# Designing a helical minibinder against a rhodanese domain

A tryptophan at the very end of the target chain marks this binding site, which also holds a hydrophobic patch and several charged side chains. The target is a rhodanese domain-containing protein from Boreoeutheria, and the binder was an 85-residue helical miniprotein. All structures and outcomes here were computed, and none was measured in an assay.

Target sequence: MAGEPTVSLPELRSLLASGRARLFDVRSREEAAAGTIPGALNIPVSELESALQMEPAAFKALYSAEKPKLEENLIFFCQIGKRGLQATQLAQRLGYKGYGLLAGRW

Starting binder: PPEQKSPEELEREFKRLLREGEKSEEALRRLMRWFAKHKYAQVWYAPSDEMAERYMRLFNELFDEMIEAFKDSPLYEVMKKFFGL

The two are predicted to dock like this:
Amino acid sequence: MAGEPTVSLPELRSLLASGRARLFDVRSREEAAAGTIPGALNIPVSELESALQMEPAAFKALYSAEKPKLEENLIFFCQIGKRGLQATQLAQRLGYKGYGLLAGRW
Amino acid sequence: PPEQKSPEELEREFKRLLREGEKSEEALRRLMRWFAKHKYAQVWYAPSDEMAERYMRLFNELFDEMIEAFKDSPLYEVMKKFFGL
């Protein structure tokens, strides 16, 4: 049986509280500037593959946050689900534990 | 945290912004930014899981209404780009 590709909102809150997850807003910069989930790092999905492949120092310089480690749970959300699913699949191809926030249209 | 708004208030604001958004790109952008801001703000800060699910369903319904209103409009290209459709 394939593992669950999504987390629920209660699961997200629990993972963030215990420090076991990194939350990514993969919407555009304009969308994120209007408002986002507290603690989320905005990396538009169009940049995500390059971001996860760059050197950790370059990532930190560009995004003002540590590059995620392979053992961390990476949780992606967007507006309607498409970009979040794309981000999840891309992260998994690169060896990360990638999840979407909520099944369906997130 | 942003101001919590009732589903009824959100629906009223949406309907007003939707009507205005049909008139110009500037007004459509106000509607789209309003949507982007409030979907996560109301869901994340909801007072219970039940209310968070209610807000999520509301915003999904509002999104469908917005698409239906603009799918035949020349402004639809602006909306597609903004939301990554």
């Amino acid at each position: 049986m394939a593992g669950e590709p999504t987390v629920s909102l209660p699961e997200l809150r629990s993972l963030l509280a215990s420090g076991r997850a990194r939350l990514f807003d993969v919407r555009s910069r304009e969308e994120a500037a209007a408002g986002t989930i507290p603690g989320a790092l905005n990396i538009p999905v169009s940049e995500l593959e390059s971001a996860l492949q760059m050197e950790p120092a370059a990532f930190k310089a560009l995004y003002s946050a540590e590059k995620p480690k392979l053992e961390e749970n990476l949780i992606f959300f967007c507006q309607i689900g498409k970009r979040g699913l794309q981000a999840t699949q891309l992260a998994q191809r690169l060896g990360y534990k990638g999840y979407g926030l909520l099944a369906g249209r997130w | 945290p942003p101001e919590q708004k009732s589903p009824e208030e959100l629906e009223r604001e949406f309907k007003r912004l939707l009507r205005e958004g049909e008139k110009s790109e500037e007004a459509l952008r106000r509607l789209m930014r309003w949507f982007a801001k409030h979907k996560y703000a109301q869901v994340w800060y909801a007072p219970s899981d039940e209310m968070a699910e209610r807000y999520m369903r509301l915003f999904n319904e509002l999104f469908d209404e917005m698409i239906e209103a603009f799918k035949d409009s020349p402004l639809y290209e602006v909306m597609k780009k903004f939301f990554g459709l």

Each step mutated the current lead, the best design up to that point, and was judged against it. Mutations always refer to the binder.

## Step 1: K39P

Binder Lys39, in helix 2, hydrogen-bonded to the backbone of target Gln79 and Arg105. Proline left predicted affinity about the same and was not kept. It rested against target Gln79 and Trp106, so packing may have compensated for the lost bonds.

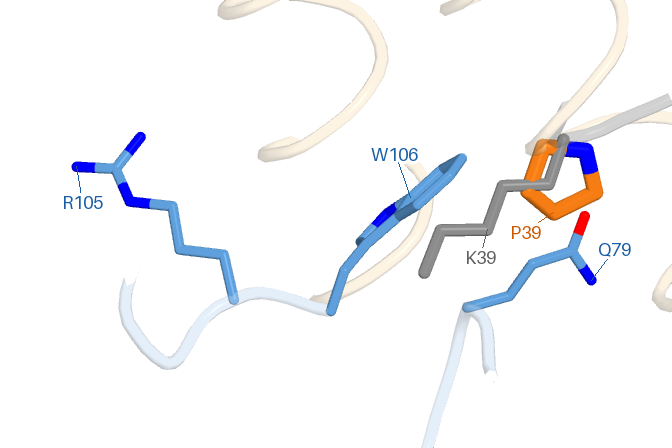
K39P beside target Gln79, Arg105 and Trp106, with the old side chain gray, the new one orange and target residues blue. Throughout, dashed lines are the polar contacts of just the one model drawn; the text goes by what most predictions agree on, which may be fewer bonds.

## Step 2: A52V

Binder Ala52, in helix 3, only grazed target Leu9. Valine brought a large predicted loss and was dropped. The variant could not be placed reliably on the target; perhaps a branched side chain was too bulky here.

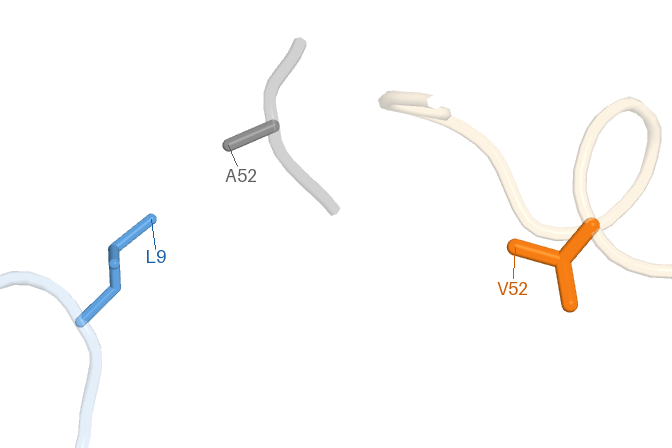
A52V near target Leu9, with the variant laid onto the earlier design's pose.

## Step 3: F83M

Binder Phe83, in helix 4, lay against target Gln79 and made a backbone hydrogen bond to target Arg83. Methionine was favored by the calculation, and the variant became the current lead. Both contacts survived, and binder Leu85 gained a backbone hydrogen bond to target Lys82. A flexible side chain may have let the binder's tail settle better.

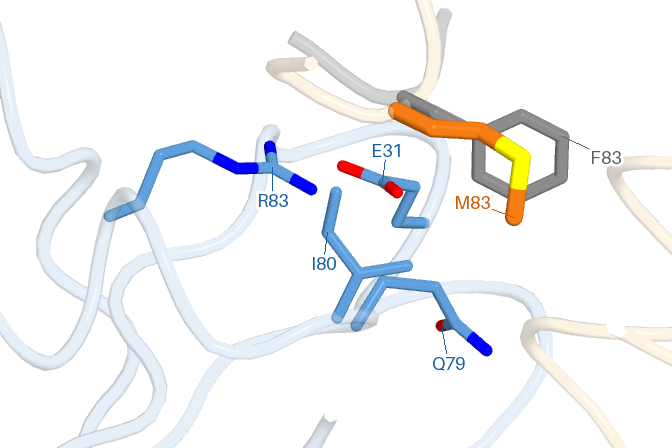
F83M among target Glu31, Gln79, Ile80 and Arg83.

## Step 4: F82H

Nearby in helix 4, binder Phe82 leaned on target Glu30 and Glu31. With histidine, predicted affinity hardly moved, and the lead stood. The new ring only brushed target Glu31 and Arg83, and binder Arg29 lost its salt bridge to target Glu30. A polar ring may suit this charged surface enough to offset those losses.

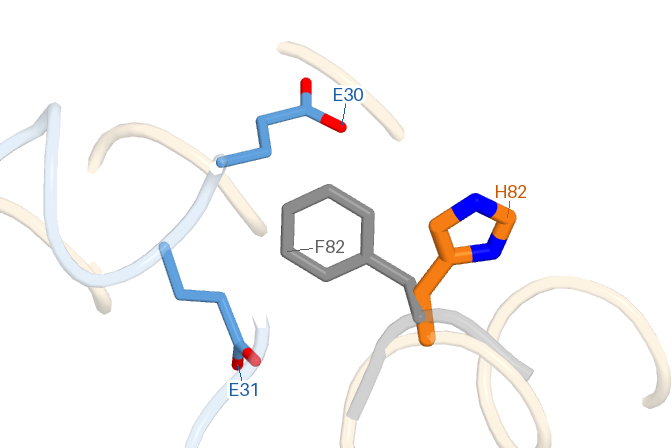
F82H beside target Glu30 and Glu31.

## Step 5: F35E, K37F and K39E

In helix 2, binder Phe35 made a backbone hydrogen bond to target Gln79, binder Lys37 touched target Ala34, and binder Lys39 bonded to the backbone of target Gln79 and Arg105. The combination was expected to reduce affinity and was discarded.

Both new glutamates hydrogen-bonded to target Gln79, and binder Phe37 kept the Ala34 contact. Binder Glu39 formed a salt bridge with target Arg27 but sat near the like charge of target Glu31. Binder Tyr40 also lost its bond to the backbone of target Cys78. Repulsion may have contributed, though no mutation can be singled out.

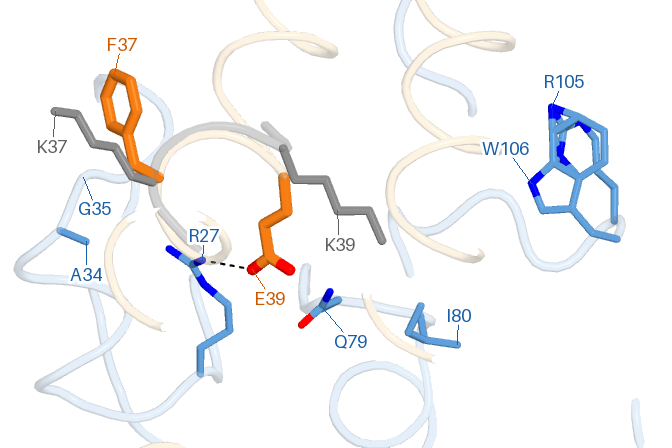
K39E and K37F with target Arg27, Ala34, Gly35, Gln79, Ile80, Arg105 and Trp106.

## Step 6: M56G

Binder Met56, in helix 3, nestled against target Leu102 and Trp106. Predicted affinity was far lower with glycine, so methionine stayed. No dependable binding arrangement emerged. Glycine removes the hydrophobic side chain and tends to destabilize helices, and either effect could be responsible.

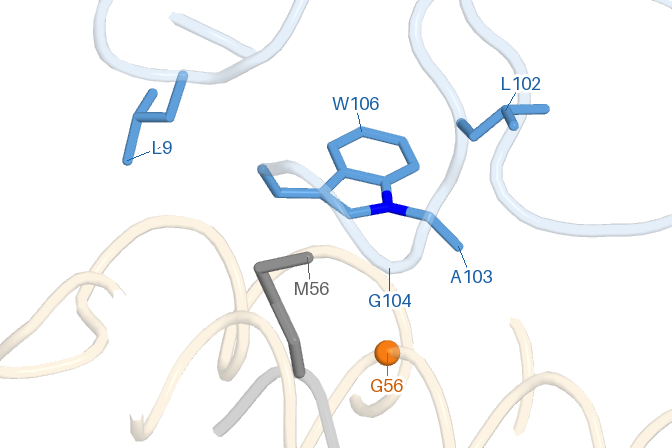
M56G with target Leu9, Leu102, Ala103, Gly104 and Trp106.

## Step 7: W44M, M56L and F59L

Binder Trp44, in helix 2, covered the target patch of Leu9, Leu12, Arg13, Leu16, Ile37 and Pro38. In helix 3, binder Met56 touched target Leu102 and Trp106, while binder Phe59 had no lasting target contact. Together the mutations gave a predicted loss and were not kept.

Binder Met44 packed against only Leu12 and Ile37 of that patch, binder Leu56 shifted to target Ala103, and binder Leu59 stayed off the interface. Poorer coverage of the patch is a plausible cause, although it was not tested alone.

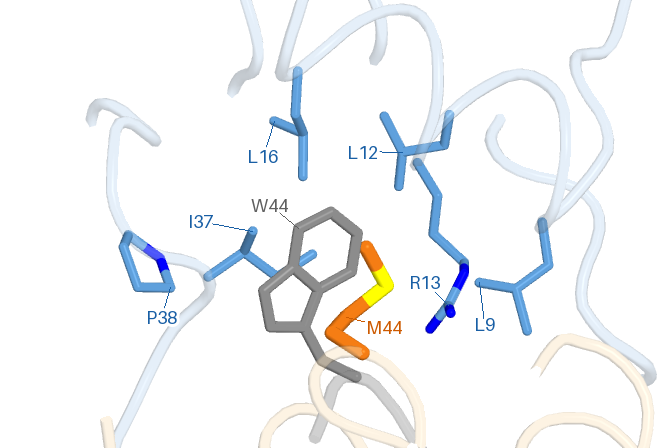
W44M against target Leu9, Leu12, Arg13, Leu16, Ile37 and Pro38.

## Step 8: A36N

Binder Ala36, in helix 2, touched target Glu31 and made a backbone hydrogen bond to target Arg27. Asparagine was expected to enhance affinity and entered the current lead. It hydrogen-bonded to target Arg27 and Gln79 and touched target Ala34, while binder Lys39 gained a further bond to Gln79. An amide can both donate and accept hydrogen bonds, which probably suited these polar neighbors.

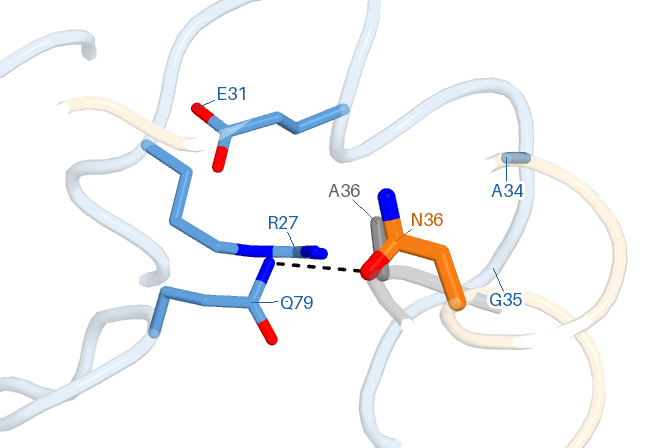
A36N among target Arg27, Glu31, Ala34, Gly35 and Gln79.

## Step 9: K37E

Binder Lys37 now only skimmed target Ala34 and Gly35. The calculation was indifferent to glutamate, and the lead was unchanged. Contact remained just as faint, suggesting that charge mattered little at this edge.

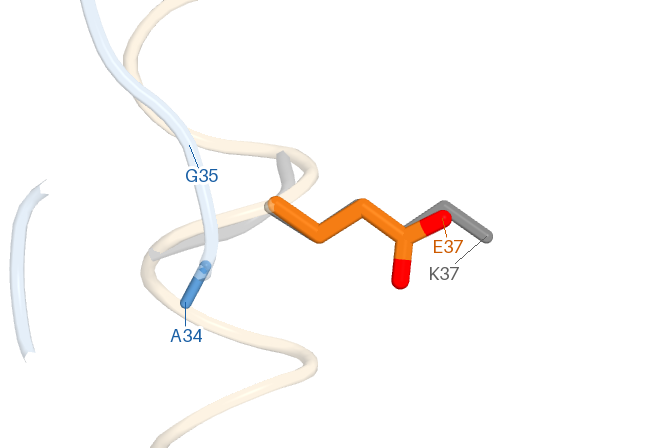
K37E near target Ala34 and Gly35.

## Step 10: K39F, W44F and N60M

Binder Lys39 bonded to target Gln79 and touched target Trp106, binder Trp44 covered the hydrophobic patch, and binder Asn60, in helix 3, lay along target Arg105. The set was strongly disfavored by the calculation and was dropped.

Binder Phe39 touched target Gln79 without hydrogen bonding, binder Phe44 lost the patch's leucines, and binder Met60 scarcely reached target Arg105. Any of these could have contributed.

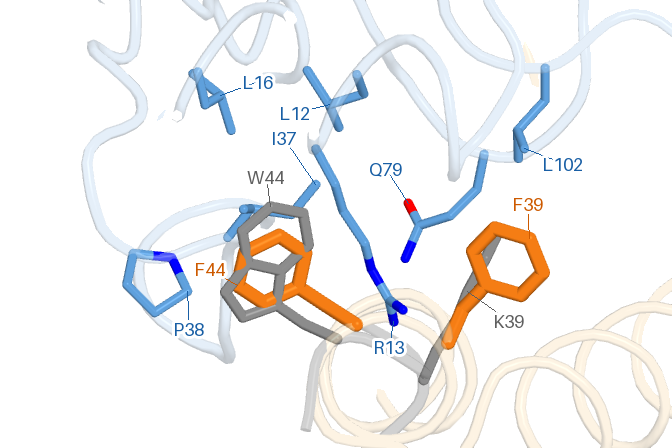
W44F and K39F with target Leu12, Arg13, Leu16, Ile37, Pro38, Gln79 and Leu102.

## Step 11: E22K, M56I and F82Y

Binder Glu22, in helix 1, had no regular target contact. Binder Met56 touched target Trp106, and binder Phe82 lay against target Glu30 and Glu31. Predicted affinity was higher, and all three mutations were carried into the current lead.

Binder Lys22 remained off the interface, binder Ile56 met target Ala103, and binder Tyr82 kept both glutamate contacts. This step alone could not apportion the credit.

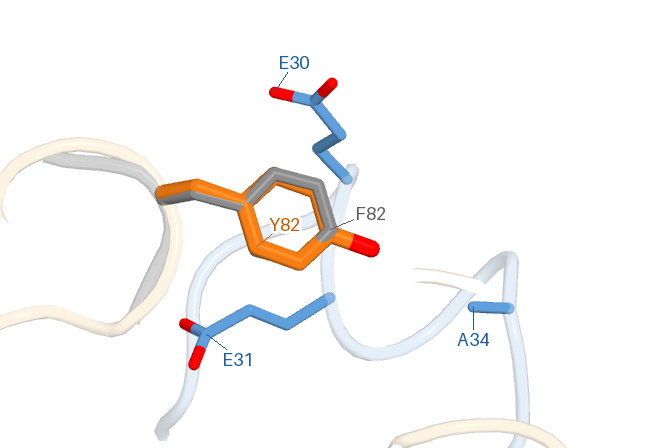
F82Y beside target Glu30, Glu31 and Ala34.

## Step 12: F63Y

Binder Phe63, in helix 3, rested on target Ile80. Tyrosine gave lower predicted affinity and was set aside. The ring still met Ile80, but binder Leu85 no longer did. The added hydroxyl may have disturbed this nonpolar cluster.

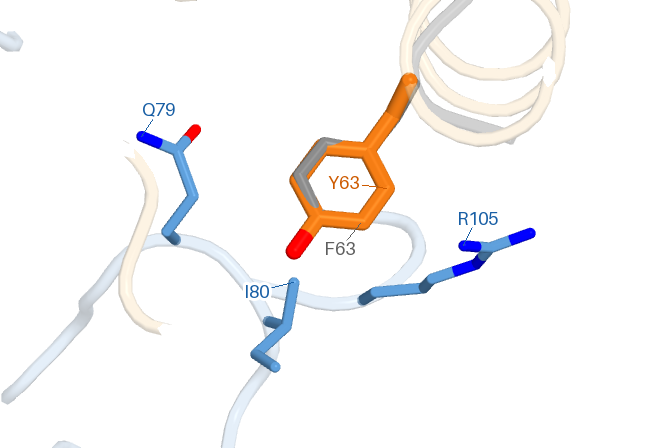
F63Y with target Gln79, Ile80 and Arg105.

## Step 13: L85I

Leu85, the binder's last residue, touched target Ile80 from a loop. Isoleucine produced no clear predicted change and was not adopted. It made no persistent target contact, so that packing appeared dispensable.

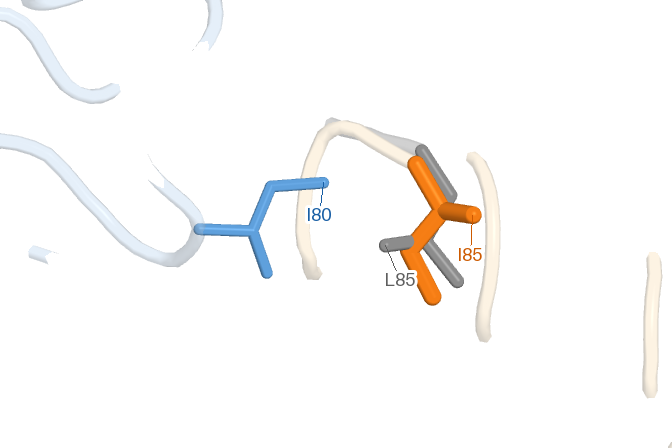
L85I near target Ile80.

## Step 14: Y82H

Binder Tyr82 lay across target Glu30 and Glu31. Predicted affinity held roughly level with histidine, and tyrosine stayed. Histidine kept only the Glu30 contact, again suggesting that a polar ring was acceptable here.

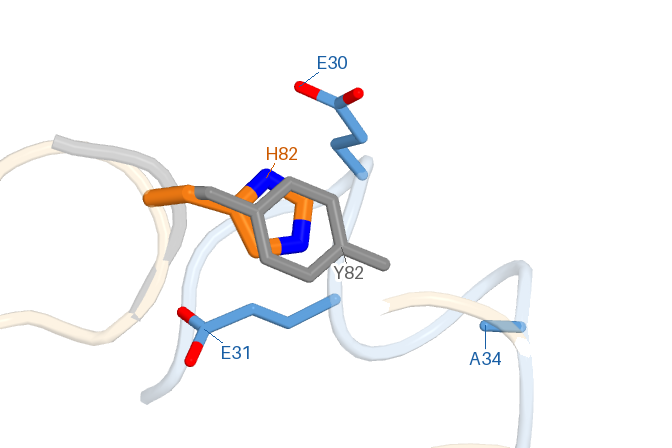
Y82H beside target Glu30, Glu31 and Ala34.

## Step 15: K39H

Binder Lys39 bonded to target Gln79, including its backbone, and touched target Trp106. Histidine caused a large predicted loss and was discarded. It still bonded to Gln79 but lost the backbone bond and Trp106, while binder Tyr40 lost contact with target Thr36, Gln79 and Trp106. Since proline had been tolerated, the likelier problem was an aromatic ring unsettling its neighbor, rather than the missing charge.

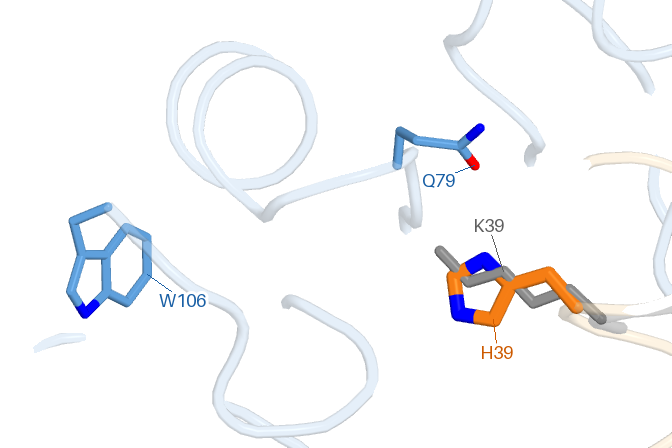
K39H with target Gln79 and Trp106.

## Step 16: R29K, A52G and D64N

Binder Arg29, in helix 2, formed a salt bridge with target Glu30, and binder Asp64, in helix 3, formed one with target Arg105. Binder Ala52 lightly touched target Leu9 and Arg13. The calculation disfavored the trio, leaving the lead in place. None of the new residues held a target contact. The lost salt bridges may explain this, but glycine could also have loosened helix 3.

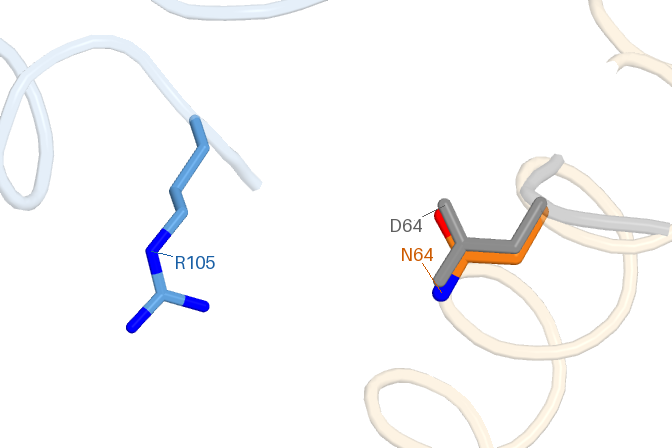
D64N near target Arg105.

## Step 17: L85E

Binder Leu85 was still in contact with target Ile80. Glutamate was expected to reduce affinity sharply and was not kept. It did not engage the target. Isoleucine had lost the same contact without penalty, so a negative charge near this nonpolar cluster was the more probable cause.

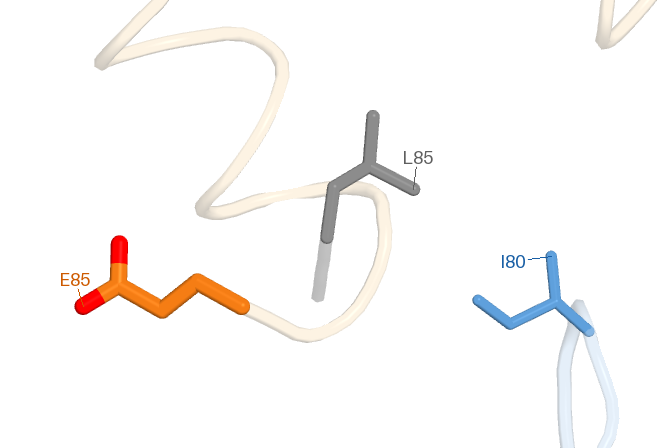
L85E near target Ile80.

## Step 18: F63D

Binder Phe63 offered a nonpolar face to target Ile80. Predicted affinity fell steeply with aspartate, and the variant was dropped. Aspartate still touched Ile80 and hydrogen-bonded to target Gln79, but binder Asn36 and Lys39 each lost a bond to Gln79. As with tyrosine, polarity seemed unwelcome here, and aspartate may also have disrupted the neighboring hydrogen bonds.

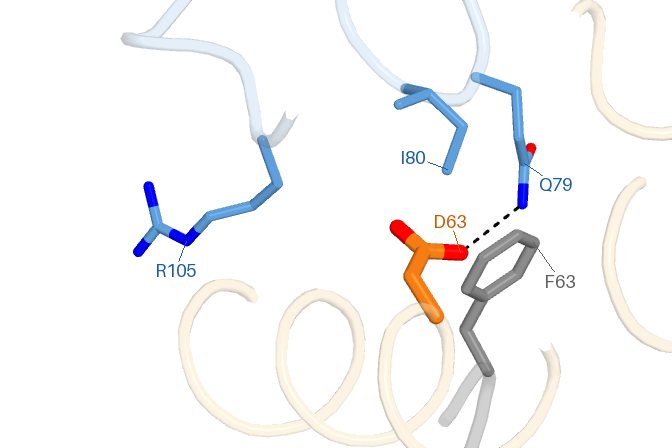
F63D with target Gln79, Ile80 and Arg105.

## Step 19: Y82F

Binder Tyr82, beside target Glu30 and Glu31, was returned to phenylalanine. The result was a predicted loss, so tyrosine remained. Phenylalanine touched the same glutamates, and the contacts do not explain the difference. The reversal did suggest that tyrosine contributed to the predicted gain in step 11.

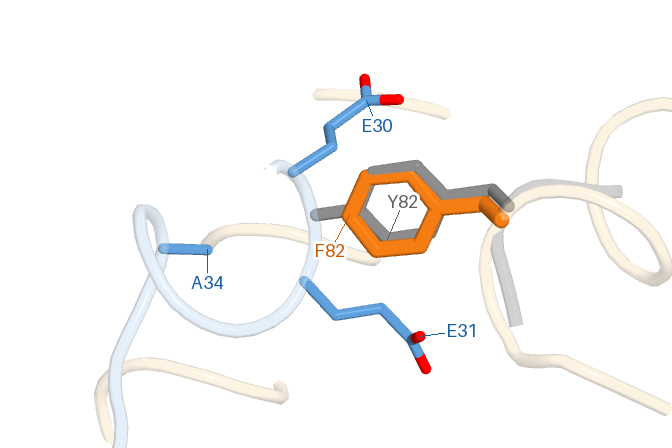
Y82F beside target Glu30, Glu31 and Ala34.

## The final design

The best design was the lead from step 11, carrying E22K, A36N, M56I, F82Y and F83M. Its predicted affinity was far higher than that of the starting binder, and its interface was modelled with confidence.

Final binder: PPEQKSPEELEREFKRLLREGKKSEEALRRLMRWFNKHKYAQVWYAPSDEMAERYIRLFNELFDEMIEAFKDSPLYEVMKKYMGL

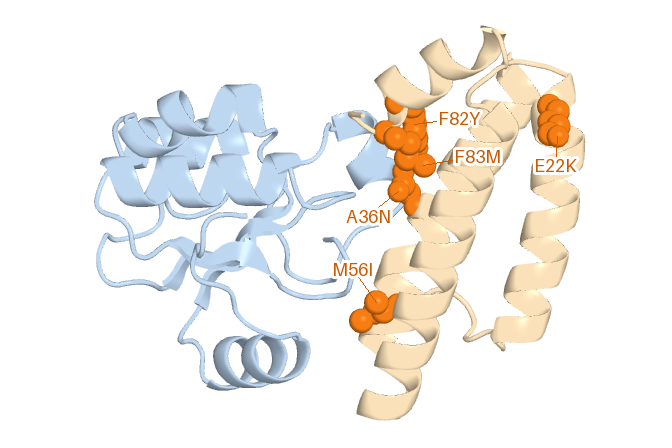
The final complex, with the target pale blue, the binder pale orange and side chains that differ from the start as orange spheres.

## What this target wants from a binder

The predictions favored an interface centered on helix 2. Binder Trp44 covered the target patch around Leu12 and Ile37; smaller replacements fared worse, though only in combinations. Binder Tyr40, never mutated, lay against target Phe77 and Trp106 and bonded to the backbone of target Cys78. Beside it, the predictions favored an amide at binder position 36 for target Arg27 and Gln79, and lysine or proline over an aromatic ring at binder position 39.

Elsewhere on the binder, they favored alanine at 52, a hydrophobic side chain at 56, phenylalanine at 63 against target Ile80, tyrosine or histidine at 82, and methionine at 83. The salt bridges from binder Arg29 and Asp64 to target Glu30 and Arg105 seemed worth keeping, although neither was tested alone. The changes most clearly disfavored were valine at binder position 52, glycine at 56, histidine at 39, and a negative charge at 63 or 85.